Target, a STAS domain-containing protein from Sporosarcina: MAGIEILDNGILIVTLRGELDNHQANQIRTHISTSIFTGQVRAIIWNLEGLGFMDSAGIGLILGRMRDLVPSNGETLILNPTPTMEKIFNFSGLGSTIRHCTVDKAIGEIGGVLHEQ

Starting binder, a nanobody: QVQLQESGGGLVQAGGSLRLSCAASGNINSNIIIGWYRQAPGKEREFVAGIISSYTNSADSVKGRFTISRDNAKNTVYLQMNSLKPEDTAVYYCAAYDIRTGREYWGQGTQVTVSS

The predicted pose of the binder on its target:
Amino acid sequence: MAGIEILDNGILIVTLRGELDNHQANQIRTHISTSIFTGQVRAIIWNLEGLGFMDSAGIGLILGRMRDLVPSNGETLILNPTPTMEKIFNFSGLGSTIRHCTVDKAIGEIGGVLHEQ
Amino acid sequence: QVQLQESGGGLVQAGGSLRLSCAASGNINSNIIIGWYRQAPGKEREFVAGIISSYTNSADSVKGRFTISRDNAKNTVYLQMNSLKPEDTAVYYCAAYDIRTGREYWGQGTQVTVSS
Repeated sequence: MAGIEILDNGILIVTLRGELDNHQANQIRTHISTSIFTGQVRAIIWNLEGLGFMDSAGIGLILGRMRDLVPSNGETLILNPTPTMEKIFNFSGLGSTIRHCTVDKAIGEIGGVLHEQ
Repeated sequence: QVQLQESGGGLVQAGGSLRLSCAASGNINSNIIIGWYRQAPGKEREFVAGIISSYTNSADSVKGRFTISRDNAKNTVYLQMNSLKPEDTAVYYCAAYDIRTGREYWGQGTQVTVSS
């Protein structure tokens, strides 16, 4: 089951574990879409450390939410994908969003960008 | 198992438009990513735009100018290129990636040349 947490500064952390299928991707999309559309979310961190498998539905979930953040110039980071998933993300044009670091370090990276304004 | 055929490349003046087509055949399923990549002389191949499921993505350098779309009835993916610049000059490749098998399939490429 996905872990979903929204921080006071508007960072949404989505932790994915095991395998991500279409049903789970739709549940996650539905759960977080309202927060994005109401302006509560300014960045999403996708923590994939515990994720072993995803199909096109999982990639679509990430791409769709990245598109939802465009009006607010929201940021997307993808943490700790497996080598196989990293290849998929690179092929999908998401390579610049990949980080191999802890969630706390990723929060700090985004927090620095948000404070520059 | 997947065959890709590009068409639509050519010479165009800066500010012009081109539409590239990629006809896909073979064992196409929902776990196949299809997209466009380009390689300019002396540079590495780079992502331009892609489609997976119902979602699209494009490189920052082409956002607002290039649009990717799909005609599912024809198994064809299009790249509409507007407001072309000389730096868009490259060989454009259609490519497919099978998420489940890790297999990559590449077209032969089509030359796009944008003159000043």

The site is largely helical. Target Phe91 is surrounded by binder Ile33, Tyr37, Ala95, Tyr97 and Glu104. The binder's CDR1 loop hydrogen-bonds to target Ser56, and CDR2 to the backbone of target Ser92 and Gly93. Numbering is sequential along each chain, and every mutation is in the binder. All structures and outcomes are computed predictions, not measurements.

## Variant 1

In CDR1, Ser30 makes a backbone hydrogen bond to target Ser56, and Ile33 rests on target Phe91. Will the modeled target be bound less tightly after Ser30 to Tyr and Ile33 to Val?

Prediction: Yes, less tightly. Tyr30 keeps the bond, but Val33 hardly reaches target Phe91, suggesting lost hydrophobic packing.

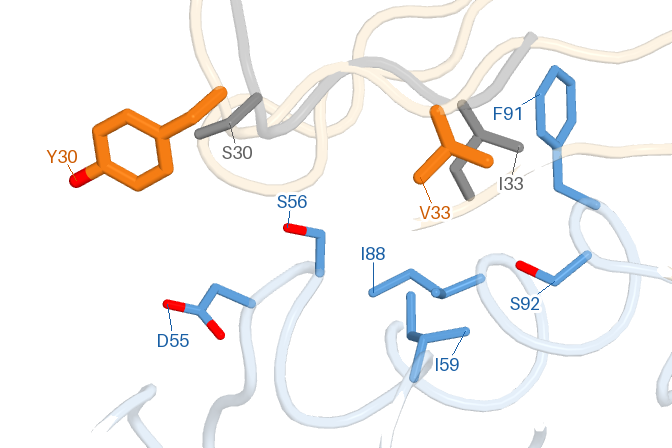
Ser30 to Tyr and Ile33 to Val near target Ser56 and Phe91, with old side chains gray, new ones orange and target residues blue. Dashes in these pictures mark polar contacts in a single prediction; the description keeps to bonds found in a majority of the models.

## Variant 2

Asn31 hydrogen-bonds to the backbone of target Ser56, while Ile33 meets target Phe91. Do Asn31 to Gln and Ile33 to Phe disrupt the modeled association?

Prediction: No, they promote it, and this becomes the running best. Gln31 adds a hydrogen bond to target Ser56, and Phe33 covers target Phe91 and Ser92. The longer amide, the broader ring or both may help.

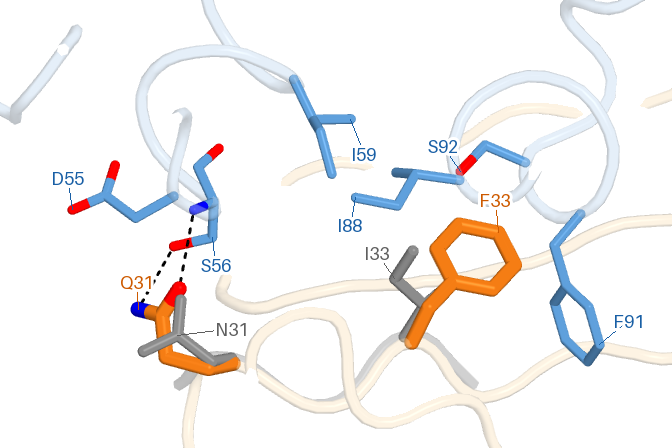
Asn31 to Gln and Ile33 to Phe near target Ser56, Phe91 and Ser92.

## Variant 3

Phe33 and CDR3's Glu104 both touch target Phe91. Is Phe33 to Tyr with Glu104 to Asn deleterious to computed binding?

Prediction: Yes, strongly. Tyr33 keeps its contacts, but Asn104 only grazes target Phe91, and binder Trp106 loses it. Thinner packing around that ring may be responsible.

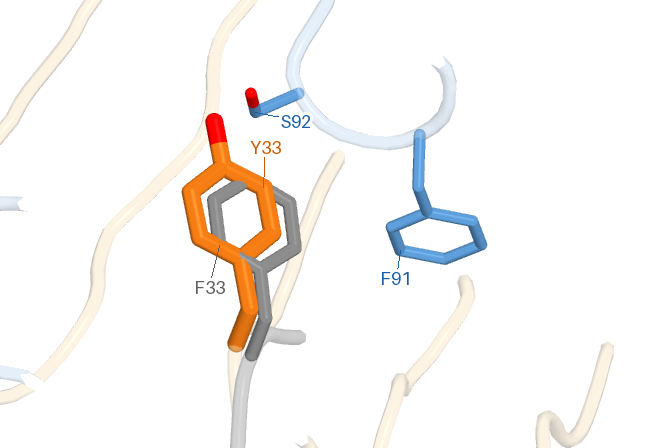
Phe33 to Tyr beside target Phe91 and Ser92.

## Variant 4

In CDR3, Ala95 contacts target Phe91, and Gly102 skims target Lys87. Does predicted binding go up, down or stay flat with Ala95 to Gly and Gly102 to Gln?

Prediction: Up, and both are carried forward. Gly95 mostly leaves target Phe91, but Gln102 reaches target Thr84, and binder Gln31 gains target Asp55. These gains may outweigh the packing lost at target Phe91 and Ile59.

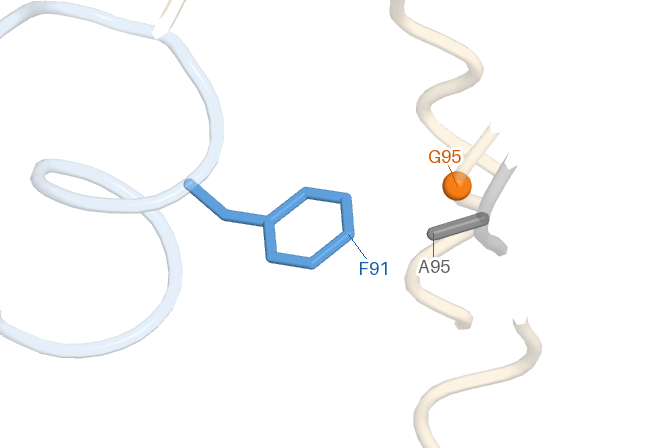
Ala95 to Gly beside target Phe91.

## Variant 5

Gln31 touches target Asp55 and hydrogen-bonds to target Ser56; Ile99 contacts both, plus target Ile88. Will the modeled grip loosen after Gln31 to Tyr and Ile99 to Leu?

Prediction: Yes, greatly. Tyr31 retains only target Asp55, which Leu99 loses. The hydrogen bonds from binder positions 30 and 31 vanish, probably because a bulky ring cannot replace the amide.

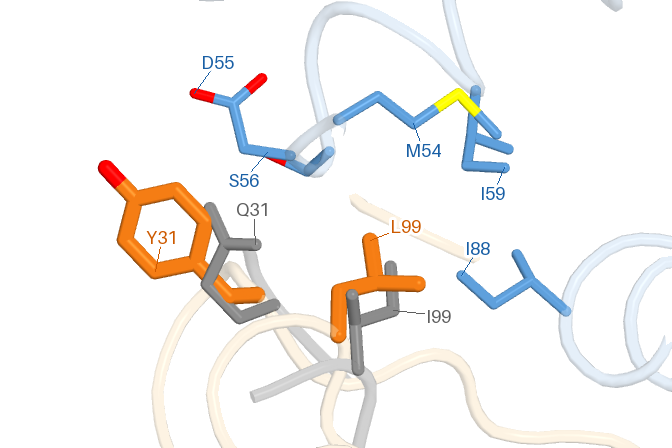
Gln31 to Tyr and Ile99 to Leu near target Asp55, Ser56 and Ile88.

## Variant 6

In CDR2, Tyr55 lies against target Gly60 and Leu63, and Asn57 bonds to the backbone of target Ser92. Do Tyr55 to His and Asn57 to His disrupt the predicted association?

Prediction: No, it is about the same, and neither is kept. His55 preserves the packing, while His57 hydrogen-bonds to the backbone of target Gly93, plausibly an even exchange.

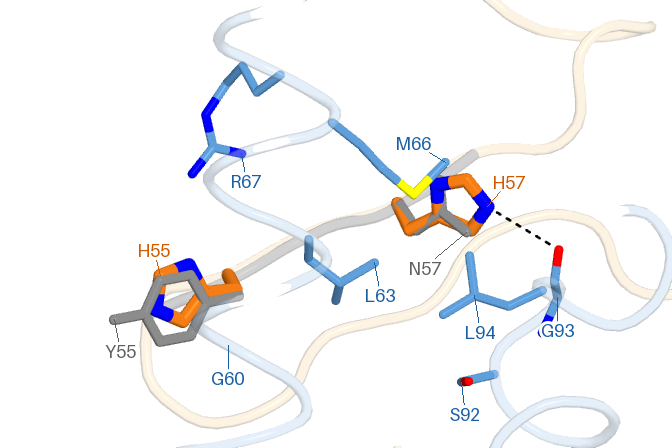
Tyr55 to His and Asn57 to His near target Gly60, Leu63 and Gly93.

## Variant 7

Ile52 touches target Ser56, and Tyr55 touches target Gly60 and Leu63. Are Ile52 to Val and Tyr55 to Phe deleterious in the model?

Prediction: No, roughly neutral, so the running best stands. Val52 switches to target Ile59, and Phe55 keeps target Gly60. The tyrosine hydroxyl appears dispensable.

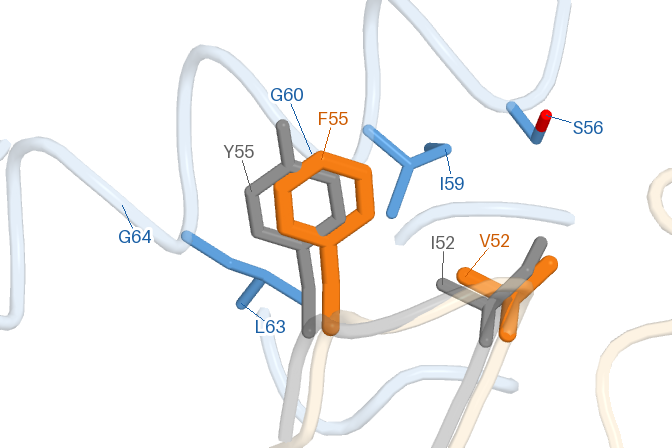
Ile52 to Val and Tyr55 to Phe near target Ser56, Ile59 and Gly60.

## Variant 8

Phe33 covers target Phe91 and Ser92; Tyr55 meets target Gly60 and Leu63. Up, down or flat: how do Phe33 to Tyr and Tyr55 to Asp affect computed binding?

Prediction: Flat, and neither is retained. Those contacts persist, and Tyr33 adds target Ile88. Tyrosine seems tolerable here, casting suspicion on Glu104 to Asn in variant 3.

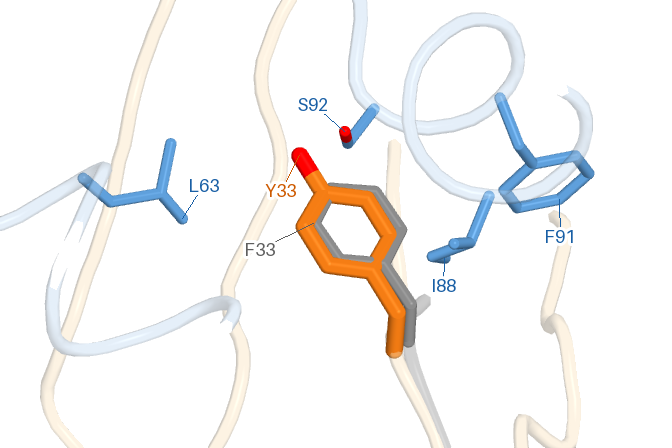
Phe33 to Tyr near target Ile88, Phe91 and Ser92.

## Variant 9

Phe33 and Tyr97 share target Phe91, with Tyr97 also on target Ile88. Should weaker binding be expected after Phe33 to Leu and Tyr97 to Ile?

Prediction: No, about equal binding, leaving the running best unchanged. Both replacements keep their partners, and Ile97 adds target Lys87. Aliphatic side chains can apparently cover this hydrophobic patch too.

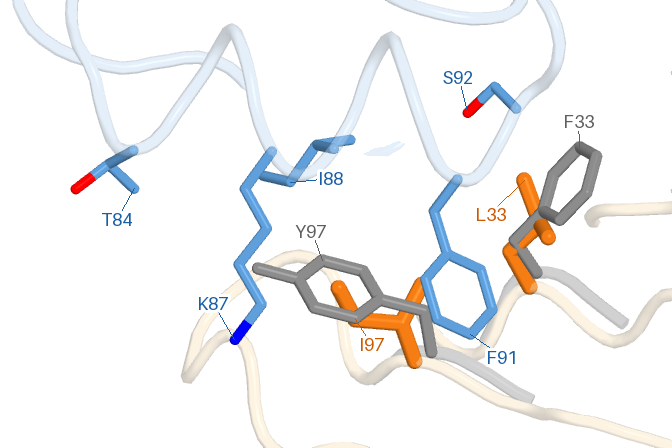
Phe33 to Leu and Tyr97 to Ile near target Lys87, Ile88 and Phe91.

## Variant 10

Phe33 spans target Phe91 and Ser92, and Tyr97 spans target Ile88 and Phe91. Do Phe33 to Ser and Tyr97 to Met disrupt the modeled association?

Prediction: Yes, it is disrupted. Met97 has the same partners as Ile97 in variant 9, but Ser33 loses target Ser92. The small, polar serine is the likelier cause.

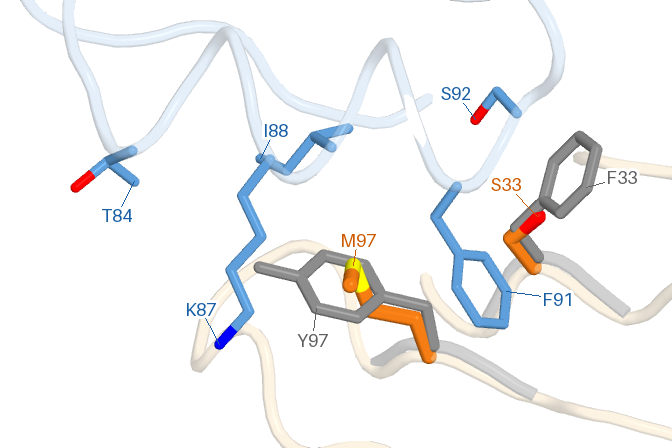
Phe33 to Ser and Tyr97 to Met near target Ile88, Phe91 and Ser92.

## Variant 11

Asn57 touches target Leu63 and bonds to target Ser92, while Ala96 just brushes target Phe91. Are Asn57 to Ser and Ala96 to Lys deleterious to predicted binding?

Prediction: Yes, severely. The shorter Ser57 loses the hydrogen bond, and Lys96 gains no contact. Lysine might also disturb the base of CDR3, though the contacts cannot show that.

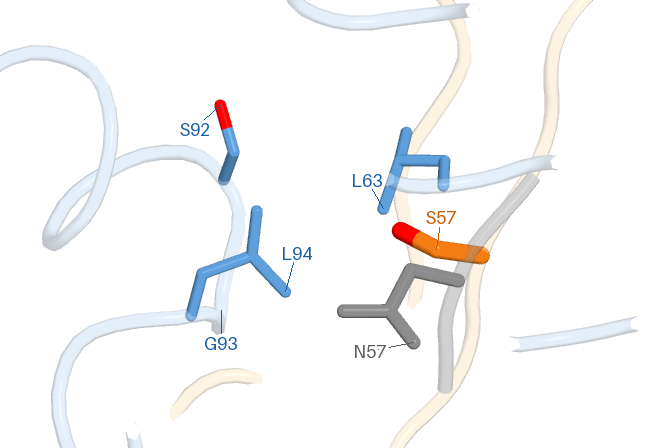
Asn57 to Ser near target Leu63 and Ser92.

## Variant 12

Tyr97 sits on target Ile88 and Phe91, and Ile99 on target Asp55, Ser56 and Ile88. Is modeled binding up, down or flat after Tyr97 to Leu and Ile99 to Val?

Prediction: Up, giving a new running best. Leu97 keeps its partners, and Val99 trades target Ser56 for Ile59. Binder Arg100 gains a salt bridge to target Asp55, and binder Gln102 a backbone hydrogen bond to target Lys87. These smaller hydrophobic residues may let CDR3 settle more favorably.

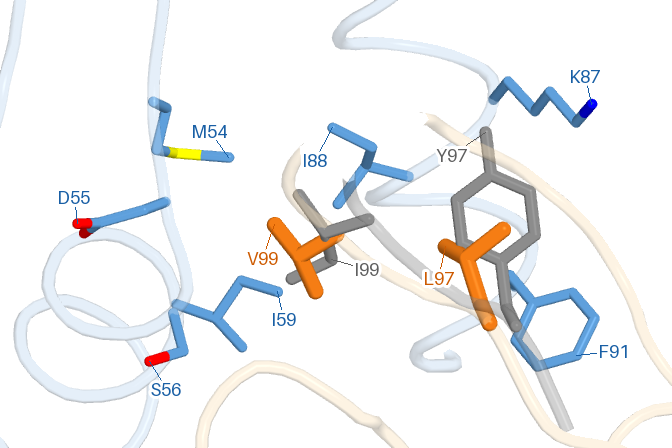
Tyr97 to Leu and Ile99 to Val near target Asp55, Ile59, Ile88 and Phe91.

## Variant 13

Gln31 hydrogen-bonds to target Ser56, and Gly95 scarcely meets target Phe91. Will the modeled target be held less tightly after Gln31 to Tyr and Gly95 to Leu?

Prediction: Yes, far less tightly. The binder shifts, placing Tyr31 against target Phe53, Met54 and Asp55, while Leu95 adds nothing. As in variant 5, losing the bonds to target Ser56 is a likely cost.

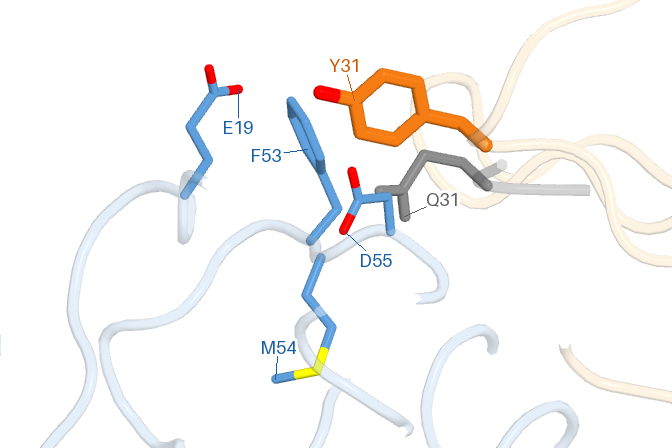
Gln31 to Tyr near target Phe53, Met54 and Asp55, with the old binder overlaid on the new pose.

## Variant 14

Phe33 contacts target Phe91 and Ser92, and Thr56 grazes target Leu63. Do Phe33 to Leu and Thr56 to Val disrupt the computed association?

Prediction: Yes, it suffers. Both positions keep their contacts, although binder Gln102 loses its packing against target Lys87. With Leu33 tolerated in variant 9, the cause is unclear.

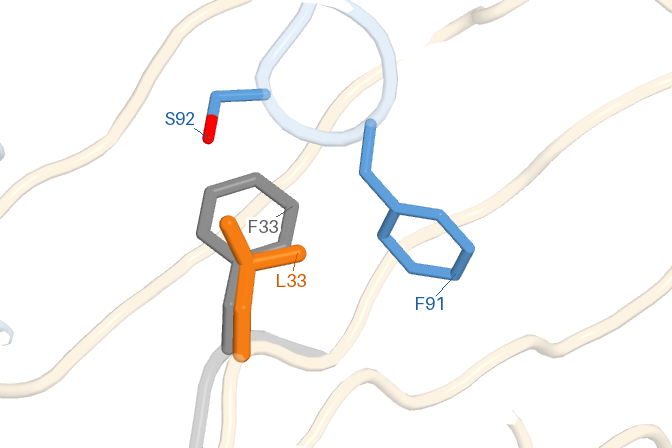
Phe33 to Leu beside target Phe91 and Ser92.

## Variant 15

Asn57 bonds to the backbone of target Ser92 and Gly93, and Leu97 touches target Ile88 and Phe91. Are Asn57 to Ile and Leu97 to Phe deleterious in the model?

Prediction: Yes, deleterious. Ile57 lies against target Leu63, Gly93 and Leu94, and Phe97 adds target Lys87. The extra packing apparently cannot repay the lost amide's hydrogen bonds.

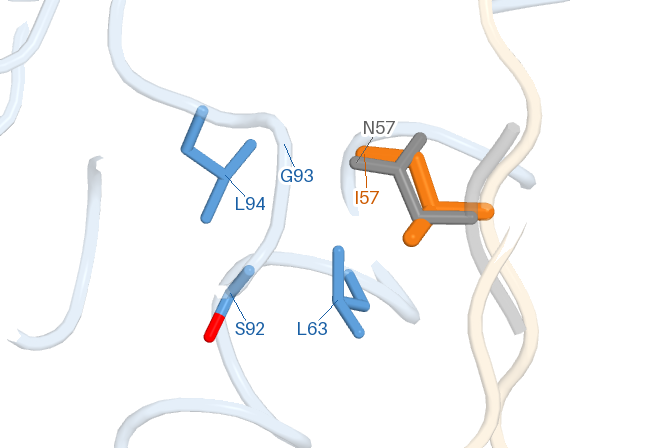
Asn57 to Ile near target Leu63, Ser92 and Gly93.

## Variant 16

Phe33 rests on target Phe91 and Ser92, and Ile52 on target Ser56. Up, down or flat: where do Phe33 to Asp and Ile52 to Leu take predicted binding?

Prediction: Far down. Asp33 hydrogen-bonds to target Ser92 and Leu52 adds target Ile59, but binder Glu104 leaves target Phe91. Burying a carboxylate beside that ring is probably costly.

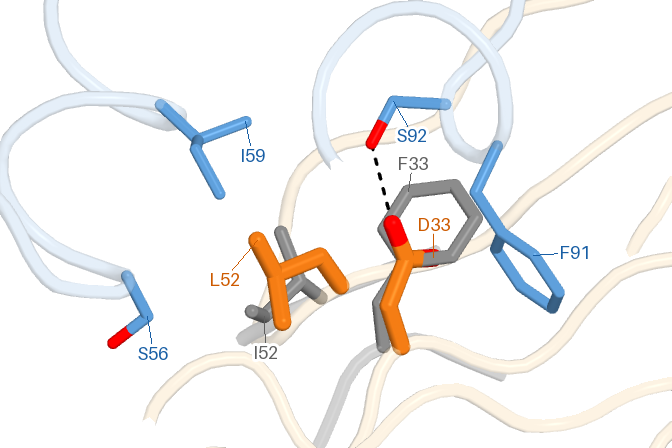
Phe33 to Asp and Ile52 to Leu near target Ile59, Phe91 and Ser92.

## Variant 17

Phe33 presses against target Phe91, which Ala96 only skims. Is looser binding expected after Phe33 to Glu and Ala96 to Phe?

Prediction: Yes, much looser. Glu33 bonds to target Ser92, Phe96 gains nothing, and binder Ser30 and Asn57 lose bonds to target Ser56 and Gly93, respectively. Charge at 33, bulk at 96 or both may be responsible.

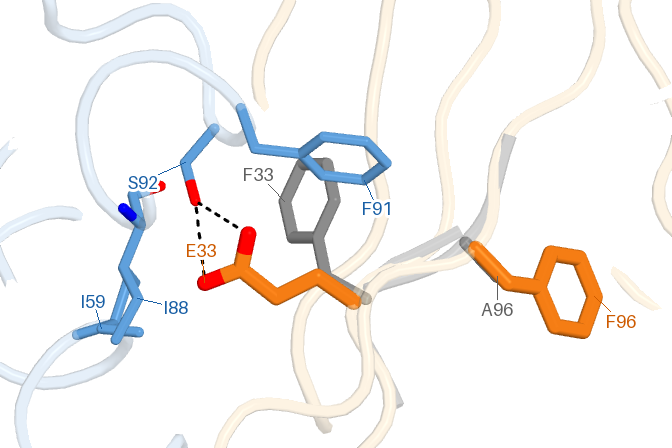
Phe33 to Glu and Ala96 to Phe near target Phe91 and Ser92.

## Variant 18

Phe33 covers target Phe91 and Ser92, and Arg100 forms a salt bridge with target Asp55. Do Phe33 to Ser and Arg100 to Phe disrupt the modeled association?

Prediction: Yes, badly. Phe100 touches target Phe53 and Asp55 but cannot pair charges, and Ser33 again loses target Ser92. Both losses plausibly contribute.

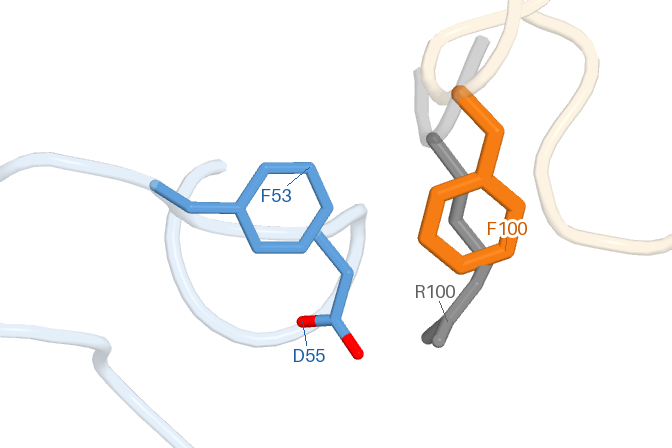
Arg100 to Phe near target Phe53 and Asp55.

## What the target wants

The overall best is variant 12, predicted to bind far better than the start: QVQLQESGGGLVQAGGSLRLSCAASGNINSQIFIGWYRQAPGKEREFVAGIISSYTNSADSVKGRFTISRDNAKNTVYLQMNSLKPEDTAVYYCGALDVRTQREYWGQGTQVTVSS

It carries Asn31 to Gln, Ile33 to Phe, Ala95 to Gly, Tyr97 to Leu, Ile99 to Val and Gly102 to Gln.

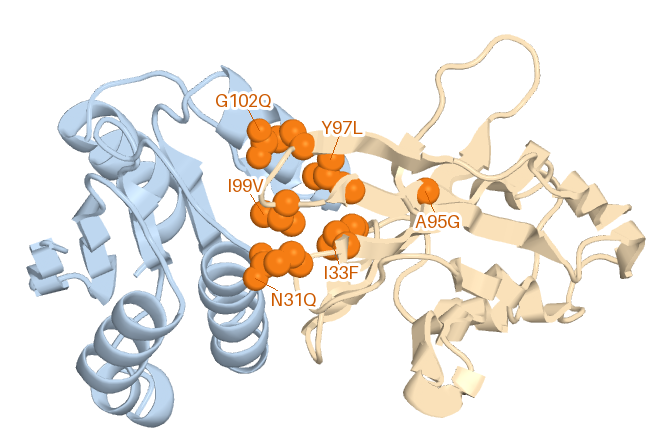
The final complex, with the target pale blue, the binder pale orange and side chains that differ from the start as orange spheres.

Because the mutations come in pairs, individual roles are inferred. The predictions favor hydrophobic cover for target Ile88 and Phe91, from a large residue such as Phe at binder position 33 and the compact Leu97 and Val99, supported by framework Tyr37 and Trp106. Around this core they favor polar partners: Gln31 for target Ser56, Asn or His at 57 for the target backbone near Gly93, Arg100 for target Asp55, and Gln102 and Glu104 for target Lys87. Binder position 55 tolerates varied chemistry.

The predictions argue against small or acidic residues at binder position 33, tyrosine at 31, bulk at 95 or 96, and giving up the hydrogen bonding at 57 or the charged side chains at 100 and 104.